# Editing a minibinder against an AbiJ N-terminal domain-containing protein

The target was an AbiJ N-terminal domain-containing protein from Gammaproteobacteria.

Target sequence: MQEHQQKIYALRKRIVAIEGFDQADWITIGDATDCQHIIENHPRLLRALNFGDPDYPSAVGDVLKSMFTYHRNSLDDVTYFLDINHPLTNNVSVSTAPTESTKSIVFTPNIFQIPGTEVESDLVSIMMPFAGFDDVHQGIVRACEQAGYRCQRADDIWEHSTILQDIFSLIYRSKIIIADFSGRNPNVMYEVGIAHTLGKIVIVVAH

Starting binder sequence: GLEELEELWQRMDEAEERFVAESNALALDYIAILPTATGEDYEQYVADWEAAKQAYDAEKSALWERWFEVGDEVEANS

Here is the predicted structure of the unmutated complex.
């Protein structure tokens, strides 16, 4: 077994054995590793944990693998968290996790201004990171252009704006959204949710 | 043994590669009909993609379950 596979095996076994390991522990790990989207958007992890479903160990393994792919140091950071908060042989825990003030979950709906602009009937907007654009994705763009559509990459707009209203406005004026659902966790579920609410066609690609 | 663990890990990676290829093929098929596509065509595309995703998720979960079972056997025999 490769080193990261050995770590995943050991960490999964350790995490599943911890009595009282809960959703708050996972959220804290996500914040500490910058893997919040991998943990919070995993289709099974938190649900299987909360309901005691038999696939929870498999979900843990899958999440750890995804975290390692996204951040190579993440498995070591998970180990560090467990050593501090859930030590193997010691009931006395020295919490070096972020303070309790950092374990909050904020569920606040965003308020968006409806743009005064019209929907551009030929606009396809591509929601993807700069890296990882391969020949398959370029072929998809070419096919859209051959179908008579104009393609625009959202990352050109991202560089000049970091506010959610600009993303909403782009989706609003677009006819079609192409969403890159990379297995390495570009989290596009928020944008896909907005697009579906607005009744947009969403085409999913991956790399 | 260790050979089975490596094989199962490769099957997880291969399952992901198949899903990526399937997702992109579905996208290209739908894009090819865009000029004449109906709402029913889009709903069929979505359903096909969701079915592919569900099959991939199920296959991956089963591979993880087996991977951990074999891992436990290897550890118990070491």
């Amino acid at each position: 077994m490769q080193e990261h596979q050995q770590k995943i095996y050991a960490l999964r076994k350790r995490i599943v054995a911890i009595e009282g390991f809960d959703q708050a522990d996972w959220i804290t790990i996500g914040d500490a590793t910058d893997c919040q989207h991998i943990i919070e958007n995993h289709p099974r992890l938190l649900r299987a944990l909360n309901f005691g479903d038999p696939d929870y160990p498999s979900a843990v393994g899958d999440v750890l693998k995804s975290m390692f792919t996204y951040h190579r140091n993440s498995l070591d950071d998970v180990t560090y968290f467990l050593d501090i908060n859930h030590p193997l042989t010691n009931n006395v825990s020295v919490s070096t996790a972020p303070t309790e003030s950092t374990k909050s979950i904020v569920f606040t709906p965003n308020i968006f201004q409806i743009p005064g602009t019209e929907v551009e009937s030929d606009l396809v907007s591509i929601m993807m990171p700069f890296a990882g654009f391969d020949d398959v994705h370029q072929g998809i763009v070419r096919a859209c252009e051959q179908a008579g559509y104009r393609c625009q990459r959202a990352d050109d707009i991202w560089e000049h704006s970091t506010i959610l209203q600009d993303i909403f406005s782009l989706i609003y004026r677009s006819k079609i959204i192409i969403a890159d659902f990379s297995g390495r966790n570009p989290n596009v579920m928020y944008e896909v949710g907005i697009a579906h609410t607005l009744g947009k066609i969403v085409i999913v690609v991956a790399h | 043994g260790l050979e089975e663990l490596e094989e199962l890990w490769q099957r997880m990676d291969e399952a992901e590669e198949r899903f990526v290829a399937e997702s992109n093929a579905l996208a290209l098929d739908y894009i090819a009909i865009l000029p004449t596509a109906t709402g029913e065509d889009y709903e069929q595309y979505v359903a096909d993609w969701e079915a592919a995703k569900q099959a991939y998720d199920a296959e991956k979960s089963a591979l993880w379950e087996r991977w951990f079972e074999v891992g436990d056997e290897v550890e118990a025999n070491s």

All structures and effects on binding were predicted by computation, and none was measured experimentally.

1. The first candidate carried K53L in binder helix 2, where the lysine lay against target F181. The edit was expected to leave affinity about the same. Leucine kept that contact, and binder W49 also reached F181, but a more hydrophobic neighbour for this ring apparently added little. The starting design remained the baseline.

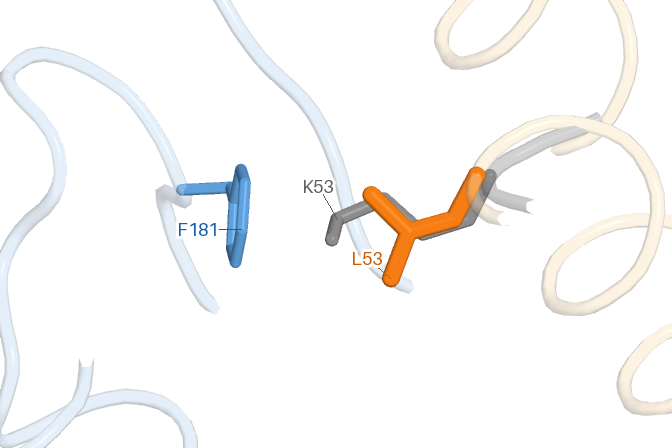
K53L beside target F181, with the old side chain in gray, the new one in orange and the target in blue. In every panel, a dashed line is a polar contact in that particular model; the text counts only contacts that most of the models share.

2. Next came Y30V in helix 1 with Y42L and K60A in helix 2. Y30 had rested on target I203, Y42 had touched target I201 and hydrogen-bonded to the V202 backbone, and K60 had formed a salt bridge with target D62. The combination was expected to reduce affinity and was dropped. V30 and L42 kept their hydrophobic partners, but the hydrogen bond and salt bridge disappeared, and packing thinned at binder W9, L28 and I31. Smaller side chains and lost polar contacts probably added up, although no single edit could be blamed.

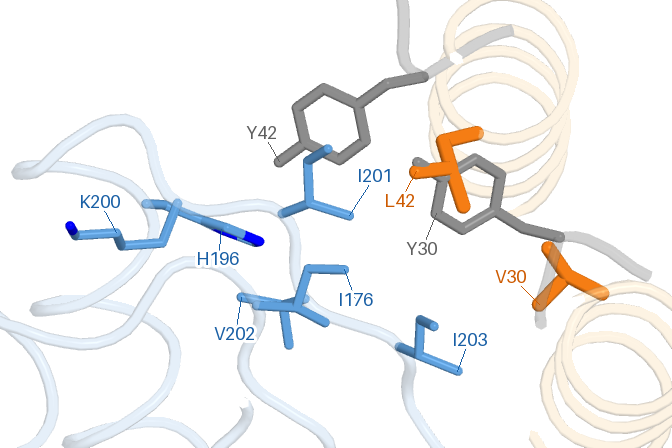
Y42L and Y30V near target I176, H196 and K200 through I203.

3. L5W enlarged a residue near the start of helix 1 that touched target M1. Predicted affinity hardly moved, and the baseline stood. The tryptophan spanned target M1 and Y9, while binder E6 gained a hydrogen bond to the M1 backbone. Contacts around a chain terminus, which is often mobile, may have been worth little.

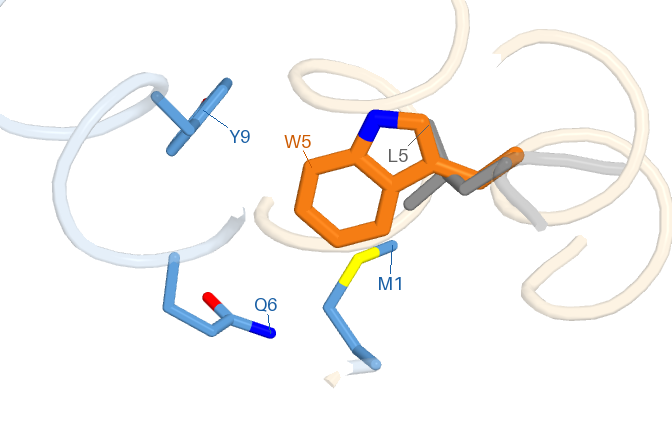
L5W with target M1, Q6 and Y9.

4. This candidate combined V20S and L28K in helix 1 with S61N in helix 2. V20 had contacted target A206 and H207, L28 had met target I140, and the S61 backbone had hydrogen-bonded to target S58. No appreciable change in affinity was expected, and the edits were not kept. S20 only grazed A206, K28 had no stable partner, and N61 hydrogen-bonded to S58. Either the lost hydrophobic contacts mattered little or the asparagine offset them.

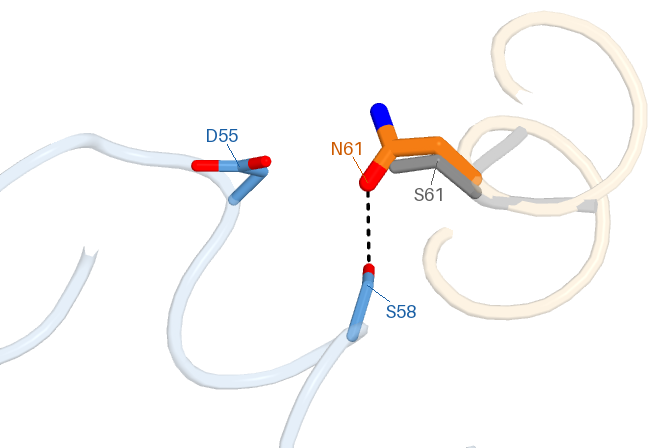
S61N with target D55 and S58.

5. W9D put a short acid in place of a helix 1 tryptophan lying across target H4, Q5 and K65. Affinity was predicted to stay roughly level, so the baseline retained W9. The aspartate made no lasting target contact, and binder E75 lost its hydrogen bond to target Y9 and its salt bridge to K13. The contacts did not explain why these losses were tolerated.

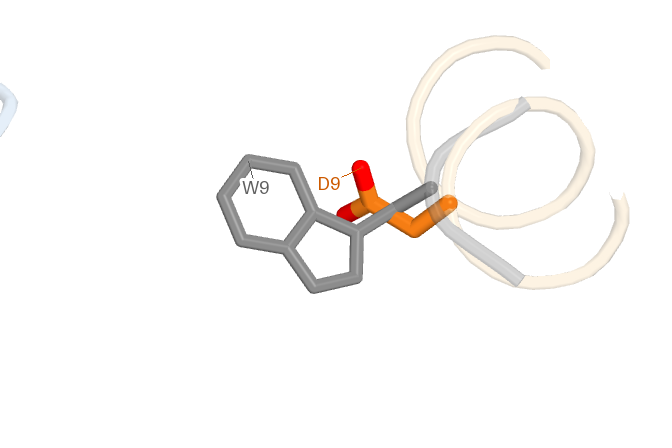
W9D, with the old binder laid onto the new pose and no target residue close enough to be drawn.

6. Near the end of helix 2, E75D shortened a glutamate that packed against and hydrogen-bonded to target Y9 and paired with target K13. The expected effect on affinity was negligible, and E75 stayed. Aspartate gave up the hydrogen bond but preserved the packing and salt bridge, which may have been the more useful interactions.

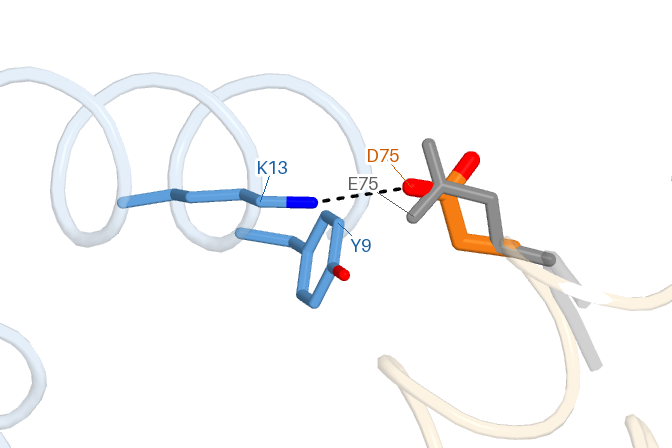
E75D with target Y9 and K13.

7. K60H replaced the helix 2 lysine that formed a salt bridge with target D62. This candidate was expected to bind about as well as the baseline and was set aside. Histidine still leaned on D62, but the salt bridge went, as did the hydrogen bond from binder W64 to D62, while binder W49 picked up target F181. The charge pair therefore seemed dispensable, at least while a side chain still covered the site.

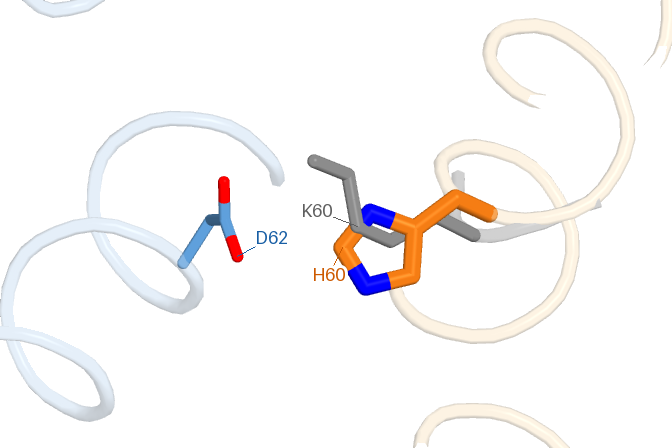
K60H beside target D62.

8. D57W changed an aspartate in the middle of helix 2 that only brushed target P43. The edit was expected to enhance affinity greatly, and this candidate became the baseline. The tryptophan lay against target H42, R44, D55, S58, A59 and D62 and hydrogen-bonded to D55. The indole probably filled an underused patch, offering both a broad face and a hydrogen-bond donor, and removing a negative charge near D55 and D62 may also have helped. The gain came despite lost hydrogen bonds from binder S23 to target V204 and binder E75 to target Y9, and lost packing between binder F68 and target G61.

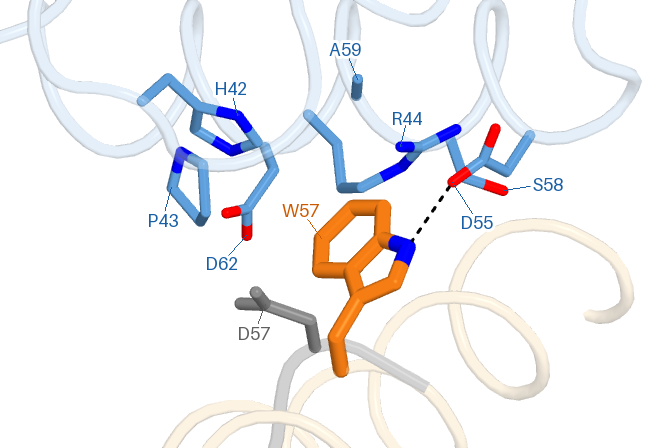
D57W among target H42, P43, R44, D55, S58, A59 and D62.

9. On the W57 baseline, S23G in helix 1 was joined by Y42E and G71L in helix 2. S23 and G71 had made only glancing contact with target V204 and Y9, respectively, while Y42 had engaged target I201 and the V202 backbone. Together they left predicted affinity essentially unchanged and were not carried forward. G23 still skimmed V204, and E42 touched I201 without the backbone hydrogen bond. L71 reached target M1 and Y9, but binder L5 and W67 let go of M1. With further gains and losses elsewhere, the result looked like an even trade.

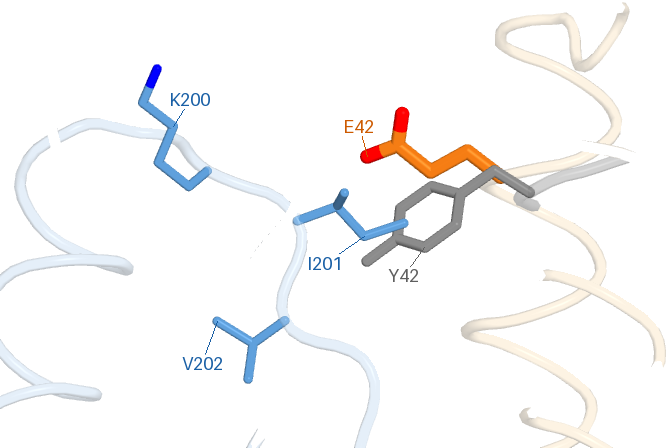
Y42E with target K200, I201 and V202.

10. L5W and S61N returned, now with A27I in helix 1. L5 had touched target M1, the S61 backbone had bonded to target S58, and A27 had scarcely reached the target strand at I203 through V205. The trio was expected to enhance affinity, and all three edits entered the baseline. W5 contacted target M1, Q6 and Y9, I27 settled against I203 and V205, and N61 hydrogen-bonded to S58. Binder E75 gained polar contacts with target Y9 and K13, while binder Y42 and Y45 lost their hydrogen bonds to the strand. Isoleucine bridging a hydrophobic gap was an attractive explanation, since the other edits had appeared in neutral candidates. However, those predated W57, and A27I was never tried alone.

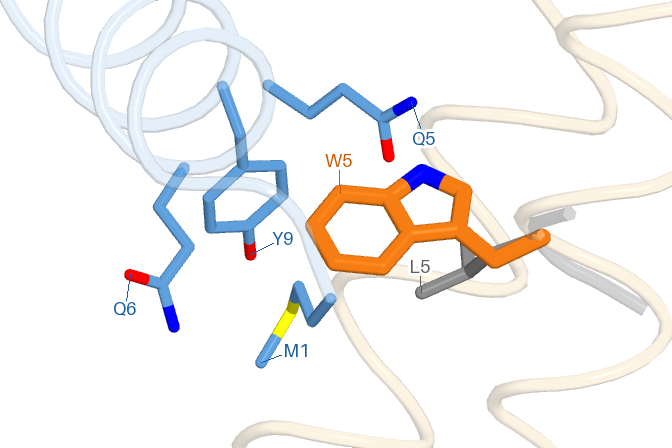
L5W with target M1, Q5, Q6 and Y9.

11. I31L moved the branch point of a helix 1 side chain that sat against target A143 and C144. Affinity was expected to be much as before, and the baseline kept I31. Leucine held A143 but not C144, and binder V20 lost target H207. This patch seemed to tolerate some variation in aliphatic shape.

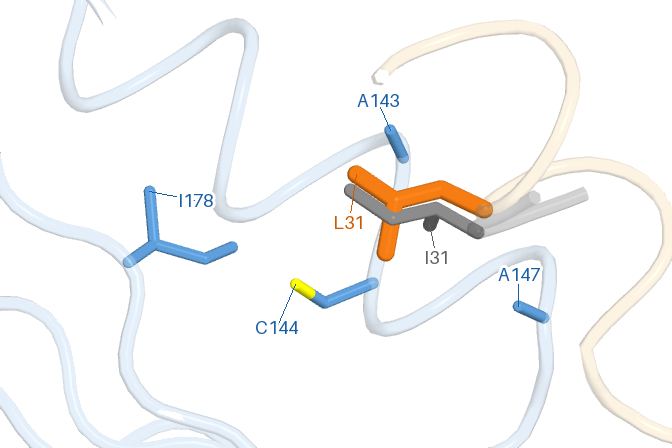
I31L near target A143, C144, A147 and I178.

12. At the end of helix 1, L34R introduced a charge where leucine had packed against target Y149 and I176, its backbone hydrogen-bonded to Y149. The prediction was for similar affinity, so the edit was not adopted. Arginine only grazed target H196, the binder shifted its pose, and binder V20 and I27 lost some packing. These contacts offered no clear reason for the neutral outcome.

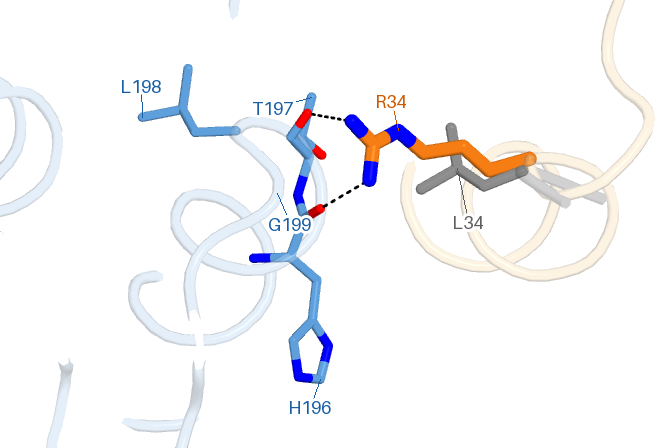
L34R near target H196, T197, L198 and G199, with the old binder laid onto the new pose.

13. K53L was tried again, on a baseline where this helix 2 lysine had no consistent target partner. This time it was expected to enhance affinity, and L53 joined the baseline. The leucine rested on target P43, whereas in the first candidate it had met F181, and binder Y30 gained contact with target I201. A proline ring offers a nonpolar surface well suited to leucine. Binder W57, one helical turn away, may have helped position it, though the other intervening edits could also have contributed.

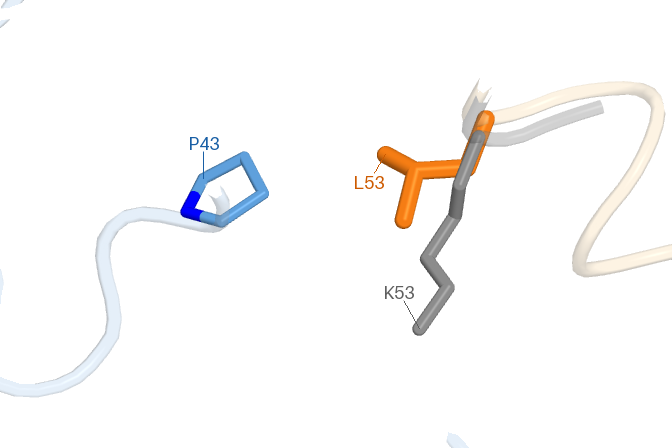
K53L beside target P43.

14. I27T in helix 1 came with V74A and E75L in helix 2. I27 had packed against target I203 and V205, V74 had lacked a regular target contact, and E75 had engaged target Y9 and K13. These edits were expected to reduce affinity and were discarded. T27 touched target I140 and I203 and hydrogen-bonded to the V204 backbone, but lost V205. A74 stayed clear of the target, and L75 hardly reached Y9 or K13. The new hydrogen bond probably failed to repay the lost packing and salt bridge, but the individual effects could not be separated.

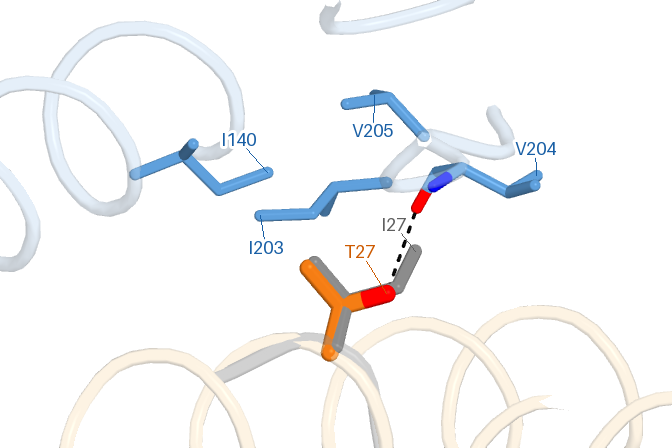
I27T with target I140, I203, V204 and V205.

15. Y42L, now alone, replaced the helix 2 tyrosine that lay against target I201 and V202 and hydrogen-bonded to the V202 backbone. It was expected to neither enhance nor reduce affinity noticeably, and Y42 was retained. Leucine kept only I201, with small packing changes elsewhere. Hydrophobic contact appeared sufficient here, hinting that the second candidate had suffered from its other edits or their combination, although its baseline differed.

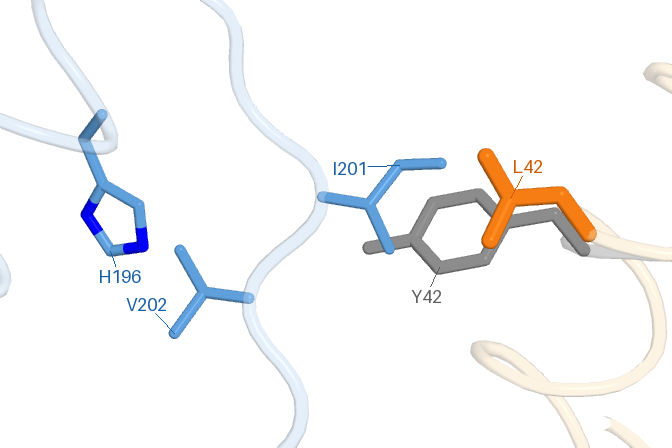
Y42L with target H196, I201 and V202.

The best design overall was candidate 13, which carried L5W, A27I, K53L, D57W and S61N. Together these edits were expected to enhance affinity greatly over the starting design, and the interface was predicted with confidence.

Final binder sequence: GLEEWEELWQRMDEAEERFVAESNALILDYIAILPTATGEDYEQYVADWEAALQAYWAEKNALWERWFEVGDEVEANS

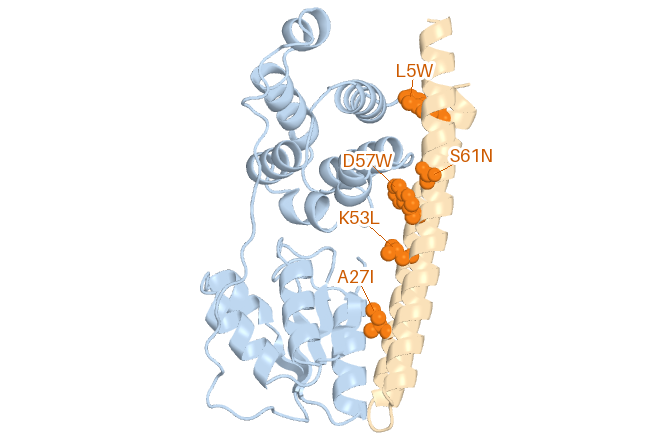
The whole final complex, with the target in pale blue, the binder in pale orange and the side chains that differ from the start as orange spheres.

Above all, the predictions favored tryptophan over aspartate at binder position 57, covering the target surface around H42, R44 and D55 through D62. With W57 and the other retained edits present, they also favored leucine at 53 against target P43. Binder W5, I27 and N61 were favored as a group, placing an aromatic ring near the target's N-terminus, a branched hydrophobe on I203 and V205, and a polar partner at S58.

The rest of the modelled interface relied mostly on large nonpolar side chains. Binder Y30, Y42, Y45 and W49 lined the target strand from I201 to V204, binder I31 and L34 covered target A143, C144 and Y149, and binder W9, W64, W67 and F68 met the target's N-terminal helix. Binder D13, K60 and E75 complemented the charges of target K65, D62 and K13, respectively. Several of these positions were never edited, and single edits at 9, 31, 34, 42, 60 and 75 were tolerated, so a contact alone did not establish a requirement. What the predictions disfavored was trimming several contacts at once: shrinking binder positions 30, 42 and 60 together, or making 27 polar while shortening 74 and removing the acid at 75.